# A helical minibinder for an HTH psq-type domain protein

## The starting design

We begin with a 74-residue helical minibinder whose first two helices lie along one helical stretch of its target, an HTH psq-type domain-containing protein from Silvanigrellaceae.

Target sequence: MVKKKSVKSQYSLEFKNQVLEVLENSPKSMAQIAREFEVSYPTLNSWKRSIGEKENSNIKKNSDELKKLKREYELLKKENEILKKAASFFAKQLD

Starting binder: SSSSSREIREAIAEGLIERAIRWARIARDLGHPELAREFLELAEILLSLGVFSPAQRRYYSRIIRREVRAVRAA

Backbone model:
Amino acid sequence: MVKKKSVKSQYSLEFKNQVLEVLENSPKSMAQIAREFEVSYPTLNSWKRSIGEKENSNIKKNSDELKKLKREYELLKKENEILKKAASFFAKQLD
Amino acid sequence: SSSSSREIREAIAEGLIERAIRWARIARDLGHPELAREFLELAEILLSLGVFSPAQRRYYSRIIRREVRAVRAA
């Protein structure tokens, strides 16, 4: 039998998040949780998959932002070091 | 030290302090206030070396104070 319930709109977002929070933080199997919350196993699995996809997208965005910040910091540090050396050499010539 | 030697030292110091101030602004605008502060501290050191005229000292001191204030507000 093909999955009876299609995708999205049958459950509130709050209920979905509650179920997923239990799934993440409980030792219970997905089958147990599906039974307890009266959600089909395919529906629960679909919810779990969509979270994984969002997490991967966020990880990518965070990685790109970290790379940008590192490049900016390295540029600033390099310029600061160069300028400190130039200033130090100049100060020594003032004797 | 000759007048020519003094003029060369003033020109070099001017280039260095202006560069320090410019990079302080860049660091602030990029969201790195600690590095901005390091550049301004370097500008203060350059100002303290006694190579600038009284007018130049007043000018750069005013600019440095303004930039320190901008970094603290960011």
């Amino acid at each position: 039998m093909v999955k009876k319930k299609s995708v999205k709109s049958q459950y509130s977002l709050e209920f979905k998040n509650q179920v997923l929070e239990v799934l993440e933080n409980s030792p219970k199997s997905m089958a147990q949780i599906a039974r307890e919350f009266e959600v089909s196993y395919p529906t629960l699995n679909s919810w779990k998959r969509s979270i994984g996809e969002k997490e991967n997208s966020n990880i990518k965005k965070n990685s790109d932002e970290l790379k940008k910040l590192k490049r900016e910091y390295e540029l600033l540090k390099k310029e600061n070091e160069i300028l400190k050396k130039a200033a130090s050499f100049f100060a020594k010539q003032l004797d | 030290s000759s007048s020519s030697s003094r003029e060369i030292r003033e020109a070099i110091a001017e280039g260095l302090i202006e560069r320090a101030i410019r990079w302080a602004r860049i660091a602030r605008d990029l969201g790195h206030p600690e590095l901005a502060r390091e550049f301004l501290e370097l500008a203060e050191i350059l100002l303290s070396l006694g190579v600038f005229s009284p007018a130049q000292r007043r000018y750069y001191s005013r600019i440095i104070r303004r930039e320190v204030r901008a970094v603290r507000a960011a």

At one end of the site, binder residues R9, I12, A13, L16, L49 and V51 gather around the target's F90. In the middle, the binder's F39 and L42 cover target L83, flanked by salt bridges from binder R19 to target E79 and binder E38 to target K84. At the other end, the binder's W23, A27, L30, H32 and L35 surround target L76.

All structures here are computed, and each substitution's effect is inferred from a prediction of the interface, with nothing measured. Substitutions are always in the binder, and each design is compared with the best so far, the template.

## A13P

A13P, in helix 1, is predicted to weaken binding sharply. The alanine rests against the target's F90, whereas the proline design has no reliable bound arrangement. Proline cannot donate a backbone hydrogen bond, so it probably disturbs the helix. We keep the starting template.

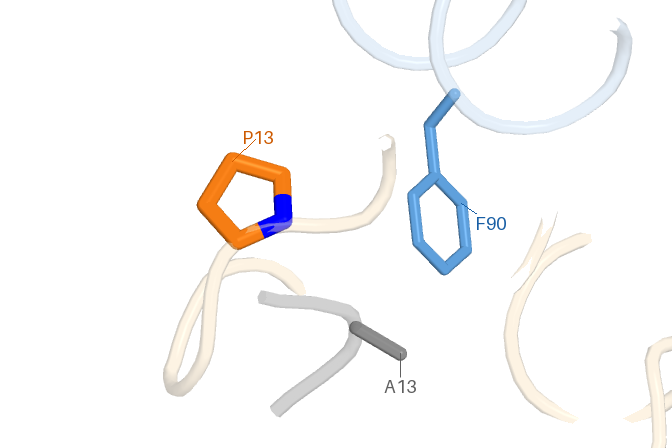
A13P overlaid on the template's pose near target F90, with the old side chain gray, the new one orange and the target blue. Throughout, dashed lines are the polar contacts of just the one model drawn; the discussion ignores those that don't recur across predictions.

## R9L + E10R + H32F

With R9L + E10R in helix 1 and H32F in the following loop, predicted binding weakens greatly. In the template, R9 lies against target F90 and L94, E10 has no stable partner, and H32 meets target Y73 and L76. The new design cannot be placed with confidence, so we cannot single out a cause.

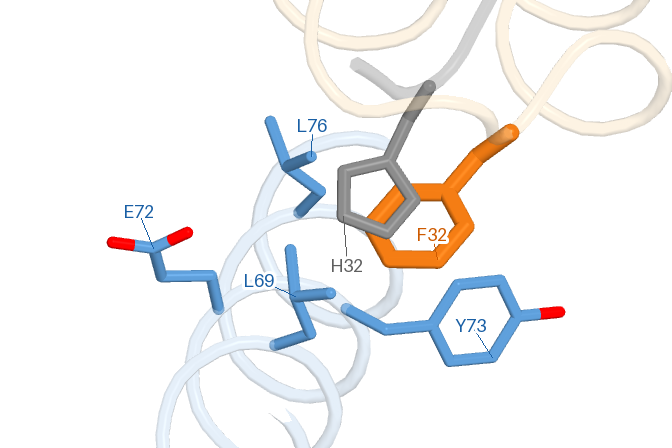
H32F with target L69, E72, Y73 and L76.

## A13E + R19E + I26M

The helix 1 combination A13E + R19E + I26M is predicted to weaken binding severely. A13 touches target F90, R19 pairs with E79, and I26 grazes L76; afterward, no dependable pose emerges. One new glutamate would face an aromatic ring and the other a like charge, and either could be costly.

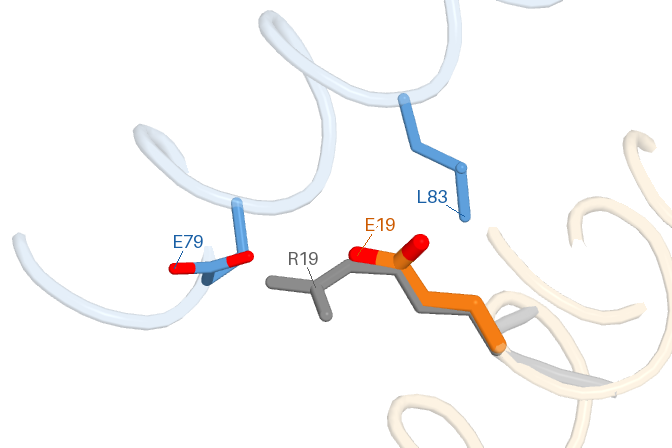
R19E overlaid on the template's pose, with target E79 and L83.

## I26R + I45F

I26R + I45F, in helices 1 and 2 respectively, is predicted to strengthen binding. Arginine settles against target L76, which isoleucine only brushed. At 45, where isoleucine had no consistent contact, phenylalanine reaches target A87 and A91. Small alanines plausibly leave room for a ring, though the credit belongs to the pair. This design becomes the template.

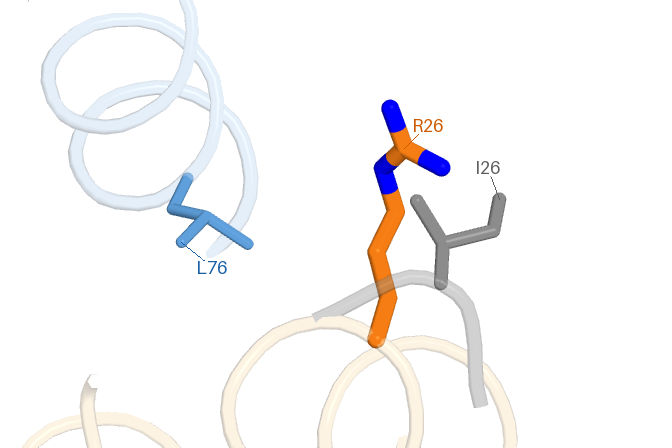
I26R beside target L76.

## R19K + A27V + H32L

Weaker binding is predicted for R19K + A27V + H32L, spanning helix 1 and the loop. Valine meets target L76 more fully than alanine did, and leucine preserves histidine's contact with Y73. Lysine stays against target L83 but loses arginine's salt bridge to E79. That loss is a plausible cause, although it is not isolated.

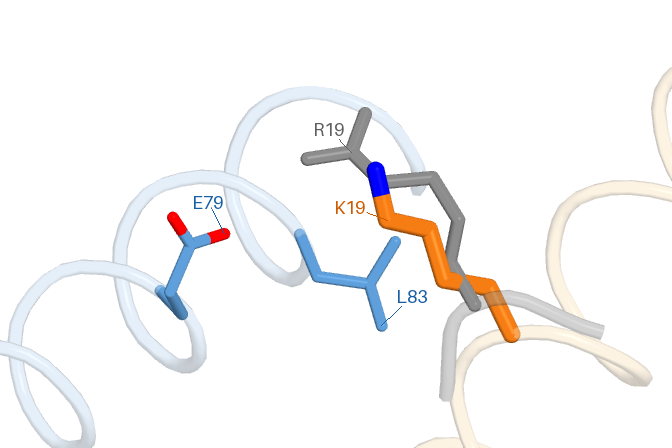
R19K with target E79 and L83.

## L42I

L42I, in helix 2, is predicted to strengthen binding. Leucine touches target L83, K84 and A87, while isoleucine retains only L83 and K84. The contacts do not explain the gain; perhaps branching nearer the backbone fits this space better. We carry I42 forward.

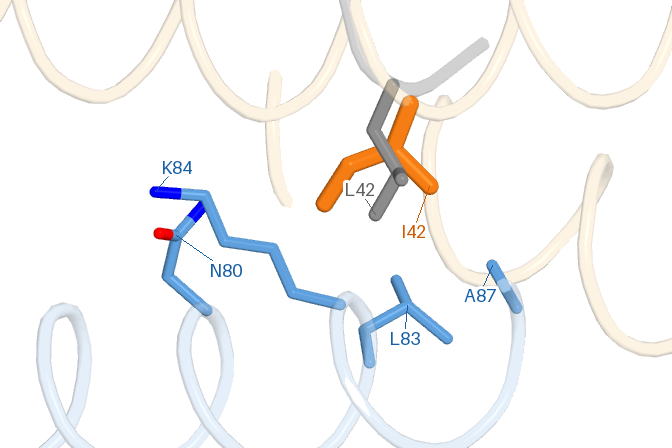
L42I with target N80, L83, K84 and A87.

## L16I

The same exchange in helix 1, L16I, is predicted to weaken binding. Leucine contacts target F90; isoleucine adds L83 and A87, and binder L46 now reaches F90 too. Touching more of the target evidently need not mean fitting it better, and the reason remains unclear. L16 stays.

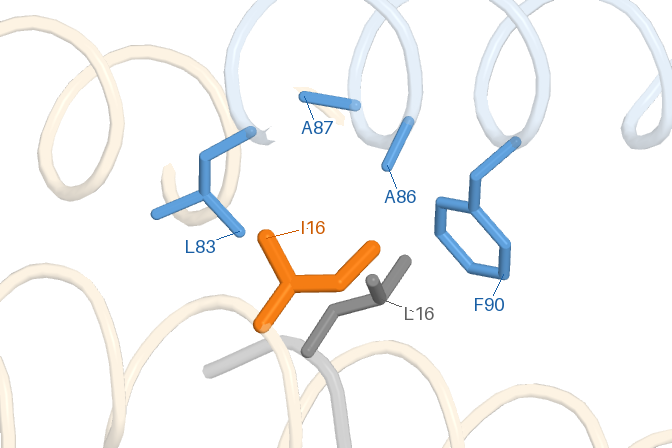
L16I with target L83, A86, A87 and F90.

## R19H + L35K

R19H + L35K, one in each interface helix, leaves predicted binding about the same. Histidine replaces the salt bridge to target E79 with a hydrogen bond and still touches L83. Lysine keeps leucine's contacts with target Y73 and K77 but gives up L76 and N80. A polar link to E79 may suffice here. The template stands.

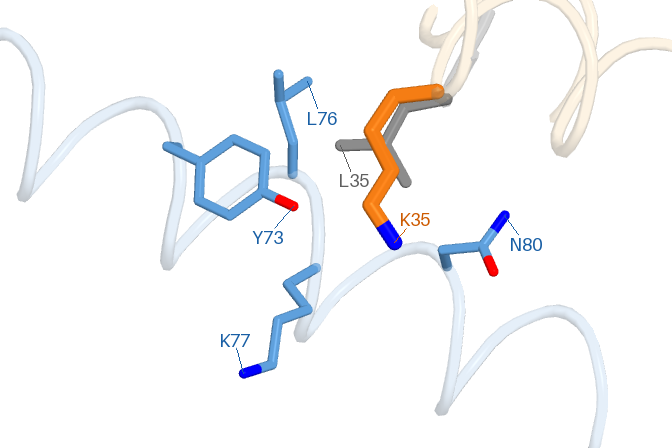
L35K with target Y73, L76, K77 and N80.

## R9V + L16R + R26Y

For R9V + L16R + R26Y, all in helix 1, the prediction is much weaker binding. R9 and L16 normally flank target F90, and R26 skims L76, but this design finds no convincing pose. Valine shortens the reach at 9, and arginine puts a charge into nonpolar packing at 16; both are plausible liabilities.

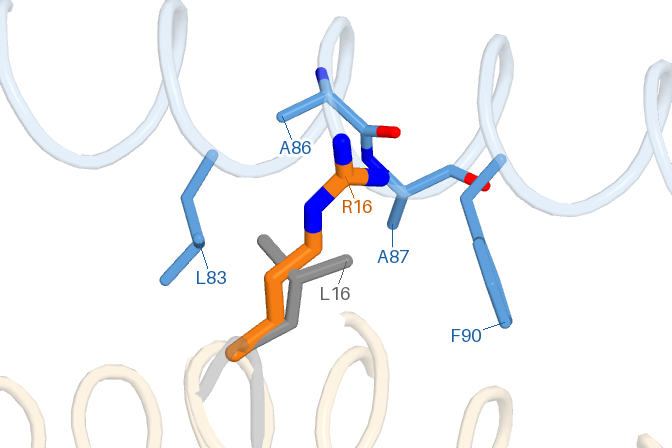
L16R overlaid on the template's pose, with target L83, A86, A87 and F90.

## R19F + A20Y

R19F + A20Y, neighbors in helix 1, are predicted to weaken binding drastically. R19 bridges to target E79 and A20 sits just at the edge of L83, while the new complex is too uncertain to read. Phenylalanine offers E79 no polar partner, and tyrosine may be too large for alanine's space.

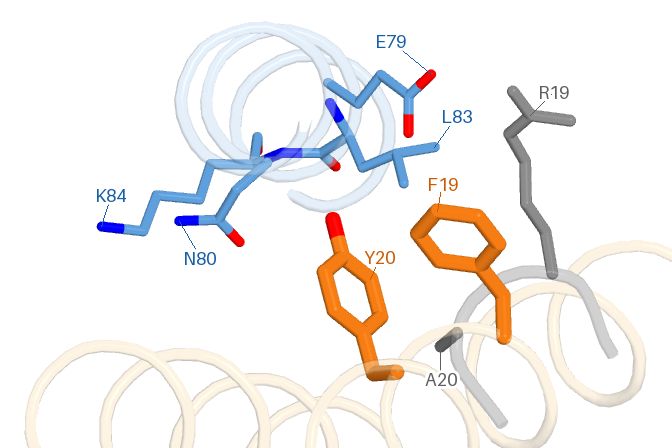
R19F + A20Y with target E79, N80, L83 and K84.

## R26Y

R26Y alone makes little difference to predicted binding. The ring lies against target L76, which arginine touches only lightly in this template. Since this helix 1 position accepts tyrosine, the earlier loss with R9V + L16R + R26Y probably involves the other substitutions. We retain R26.

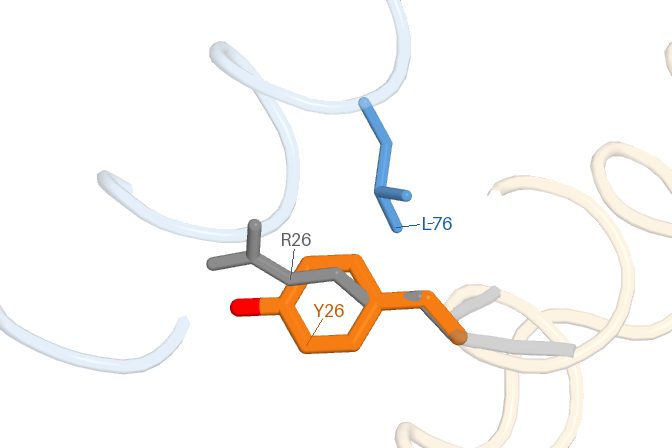
R26Y beside target L76.

## L30E + L35F + I42V

Predicted binding holds roughly steady with L30E in helix 1 and L35F + I42V in helix 2. Glutamate loses leucine's contact with target L76 and sits near the like-charged E72. Phenylalanine keeps leucine's partners, Y73, L76, K77 and N80, while valine holds K84 but loses L83. Gains and losses may cancel, and none is carried forward.

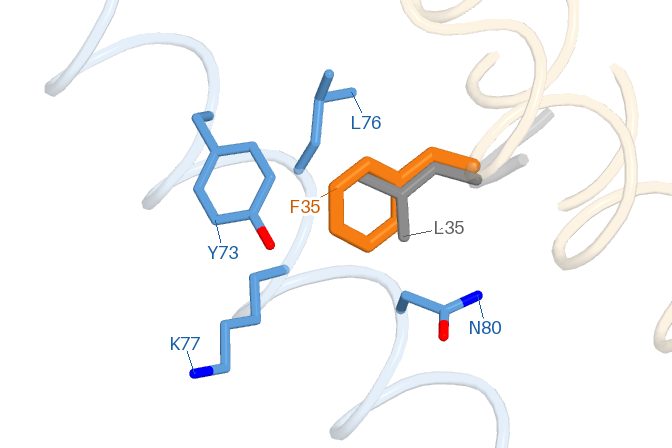
L35F with target Y73, L76, K77 and N80.

## F39K

F39K, in helix 2, is predicted to weaken binding greatly. Phenylalanine covers target E79, N80 and L83. Lysine leaves E79 and L83, hydrogen-bonding to N80 and the backbone of L76. Binder E38 also gains a hydrogen bond to N80, while L35 loses touch with it. These bonds may not repay the cost of placing a charge in the middle of the interface.

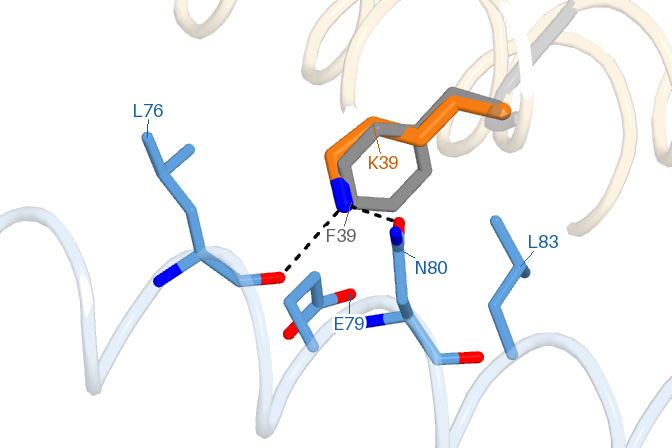
F39K with target L76, E79, N80 and L83.

## A20Y + F39L

A20Y + F39L brings a large predicted weakening of binding. Both original residues face target L83, A20 glancingly from helix 1 and F39 directly from helix 2, and no trustworthy pose survives their replacement. Tyrosine at 20 recurs from another poorly placed design, suggesting crowding, though it is never tested alone.

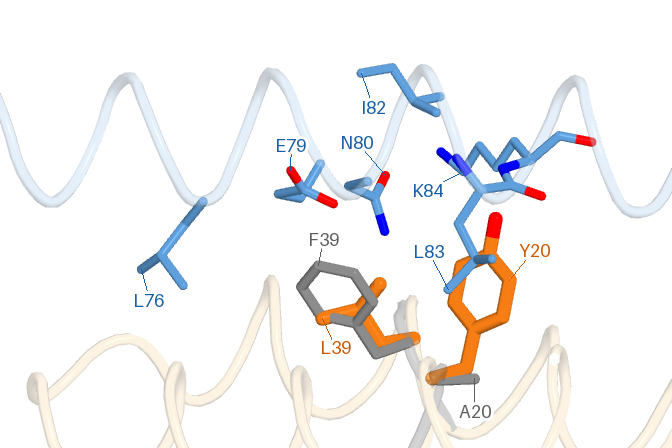
A20Y + F39L overlaid on the template's pose, with target L76, E79, N80, I82, L83 and K84.

## A13L + R19Y

A13L + R19Y, in helix 1, is predicted to weaken binding. Leucine keeps alanine's contact with target F90, and tyrosine stays on L83 while exchanging the E79 salt bridge for a hydrogen bond. Binder F39 gains target L76, but L35 loses K77, and V51 loses F90 and L94. The bulkier residues may shift how the binder sits.

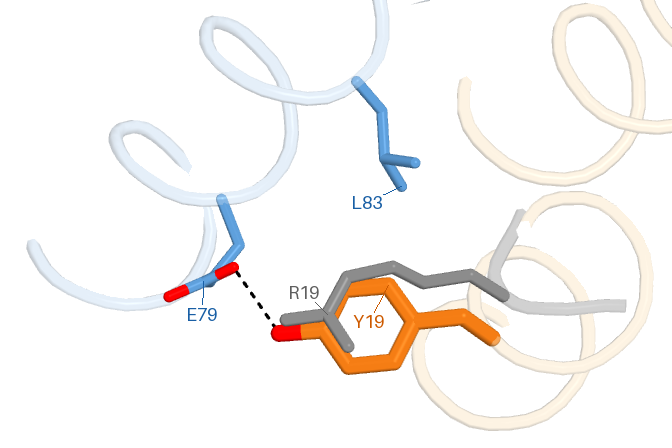
R19Y with target E79 and L83.

## H32F + F39N

H32F + F39N leaves predicted binding essentially unchanged, so the template remains. In the loop, phenylalanine keeps target Y73 and trades L76 for L69, which binder L30 also reaches. In helix 2, asparagine gives up target E79 and L83 and hydrogen-bonds to N80. Binder L16 picks up L83, while E38 loses its salt bridge to K84. Neutral asparagine may suit this spot better than lysine, or F32 may offset a loss.

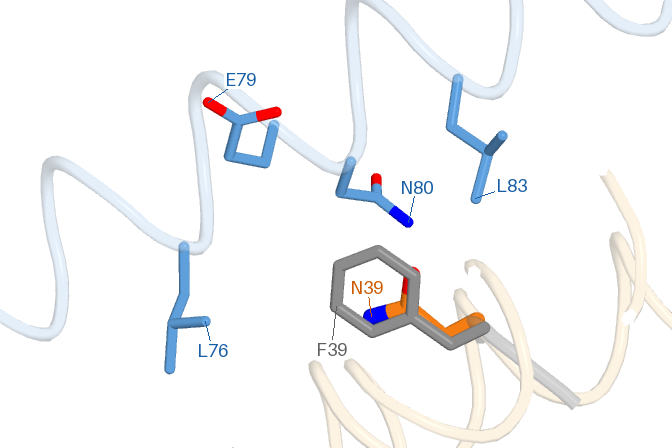
F39N with target L76, E79, N80 and L83.

## S2D + W23S + H32F

Stronger binding is predicted for S2D + W23S + H32F. Position 2, at the start of helix 1, stays clear of the target. Farther along, serine only grazes target L76 and E79, which tryptophan covered. The loop's F32 again keeps Y73 and trades L76 for L69, while binder L30 gains L69 and F39 gains L76. Removing tryptophan may let this end settle, but no substitution is isolated. All three enter the template.

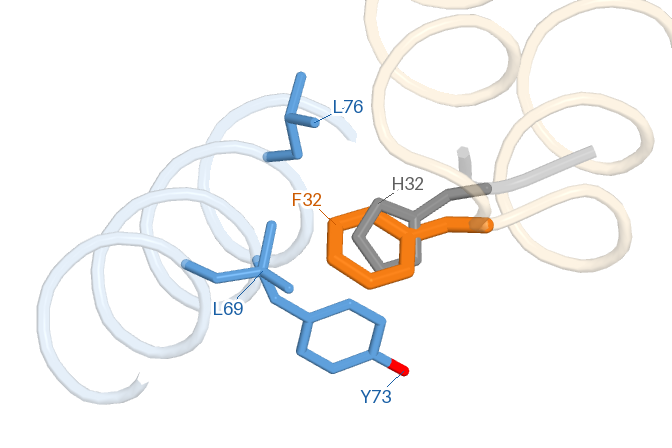
H32F with target L69, Y73 and L76.

## R26A + F45W

With R26A + F45W, predicted binding hardly moves. In this template, R26 on helix 1 forms a salt bridge with target E72 and lies against L76; alanine keeps only a faint touch on L76. On helix 2, tryptophan adds target S88 to phenylalanine's A87 and A91. The bridge may be dispensable, or the larger ring may compensate. We keep R26 and F45.

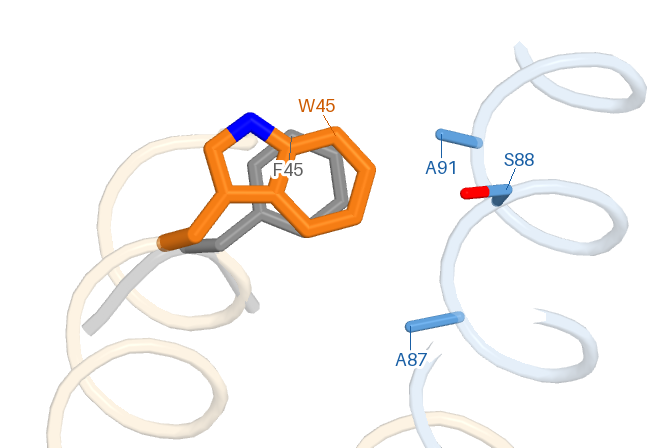
F45W with target A87, S88 and A91.

## S3D + D29N + A70R

S3D + D29N in helix 1, together with A70R in helix 3, has no appreciable predicted effect on binding. None of these positions holds a lasting target contact before or after, which probably explains why their charges matter so little. The template is unchanged.

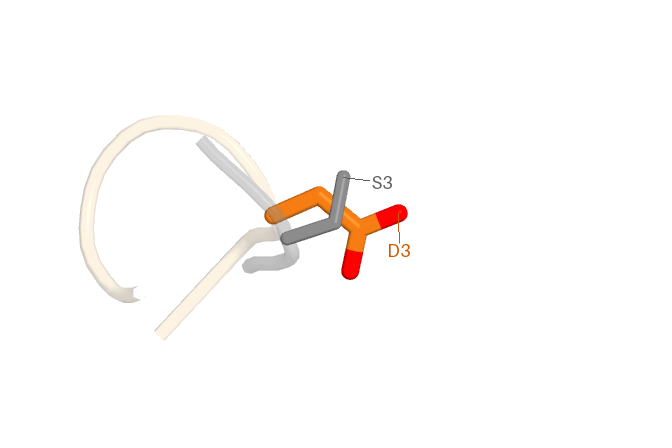
S3D, with no target residue close enough to be drawn.

## The final design

The best design carries S2D + W23S + I26R + H32F + L42I + I45F. It has a confidently modelled interface and is predicted to bind far more strongly than the start.

Final binder: SDSSSREIREAIAEGLIERAIRSARRARDLGFPELAREFLEIAEFLLSLGVFSPAQRRYYSRIIRREVRAVRAA

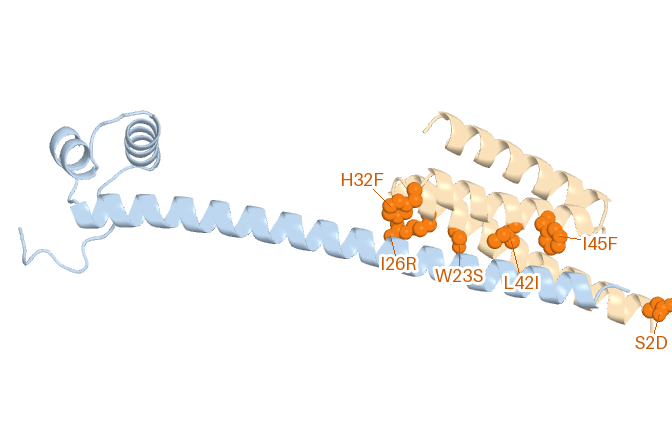
The final complex, with the target pale blue, the binder pale orange and the side chains that differ from the start as orange spheres.

## What this target wants

The predictions favor a mostly nonpolar face running from target L69 to L94. Around target F90, they favor keeping the binder's R9, I12, small A13, L16, L49 and V51. In the middle, they favor F39 and I42 over target L83, with an aromatic residue at 45 across A87 and A91. At the other end, the preferred combination puts binder L30 and F32 against target L69, L35 along Y73 and L76, and a small residue at 23.

Along the edges, the predictions favor binder R19 paired with target E79, although histidine is tolerated alongside L35K. The salt bridges from binder R26 to target E72 and binder E38 to target K84 appear less essential.

The clearest substitutions to avoid are proline at 13, isoleucine at 16 and lysine at 39. Evidence from combinations also argues against charges at 13 or 16, tyrosine at 20, and losing the polar link to target E79. Throughout, the predictions favor side chains that fit their space, and extra contacts alone are no assurance of improvement.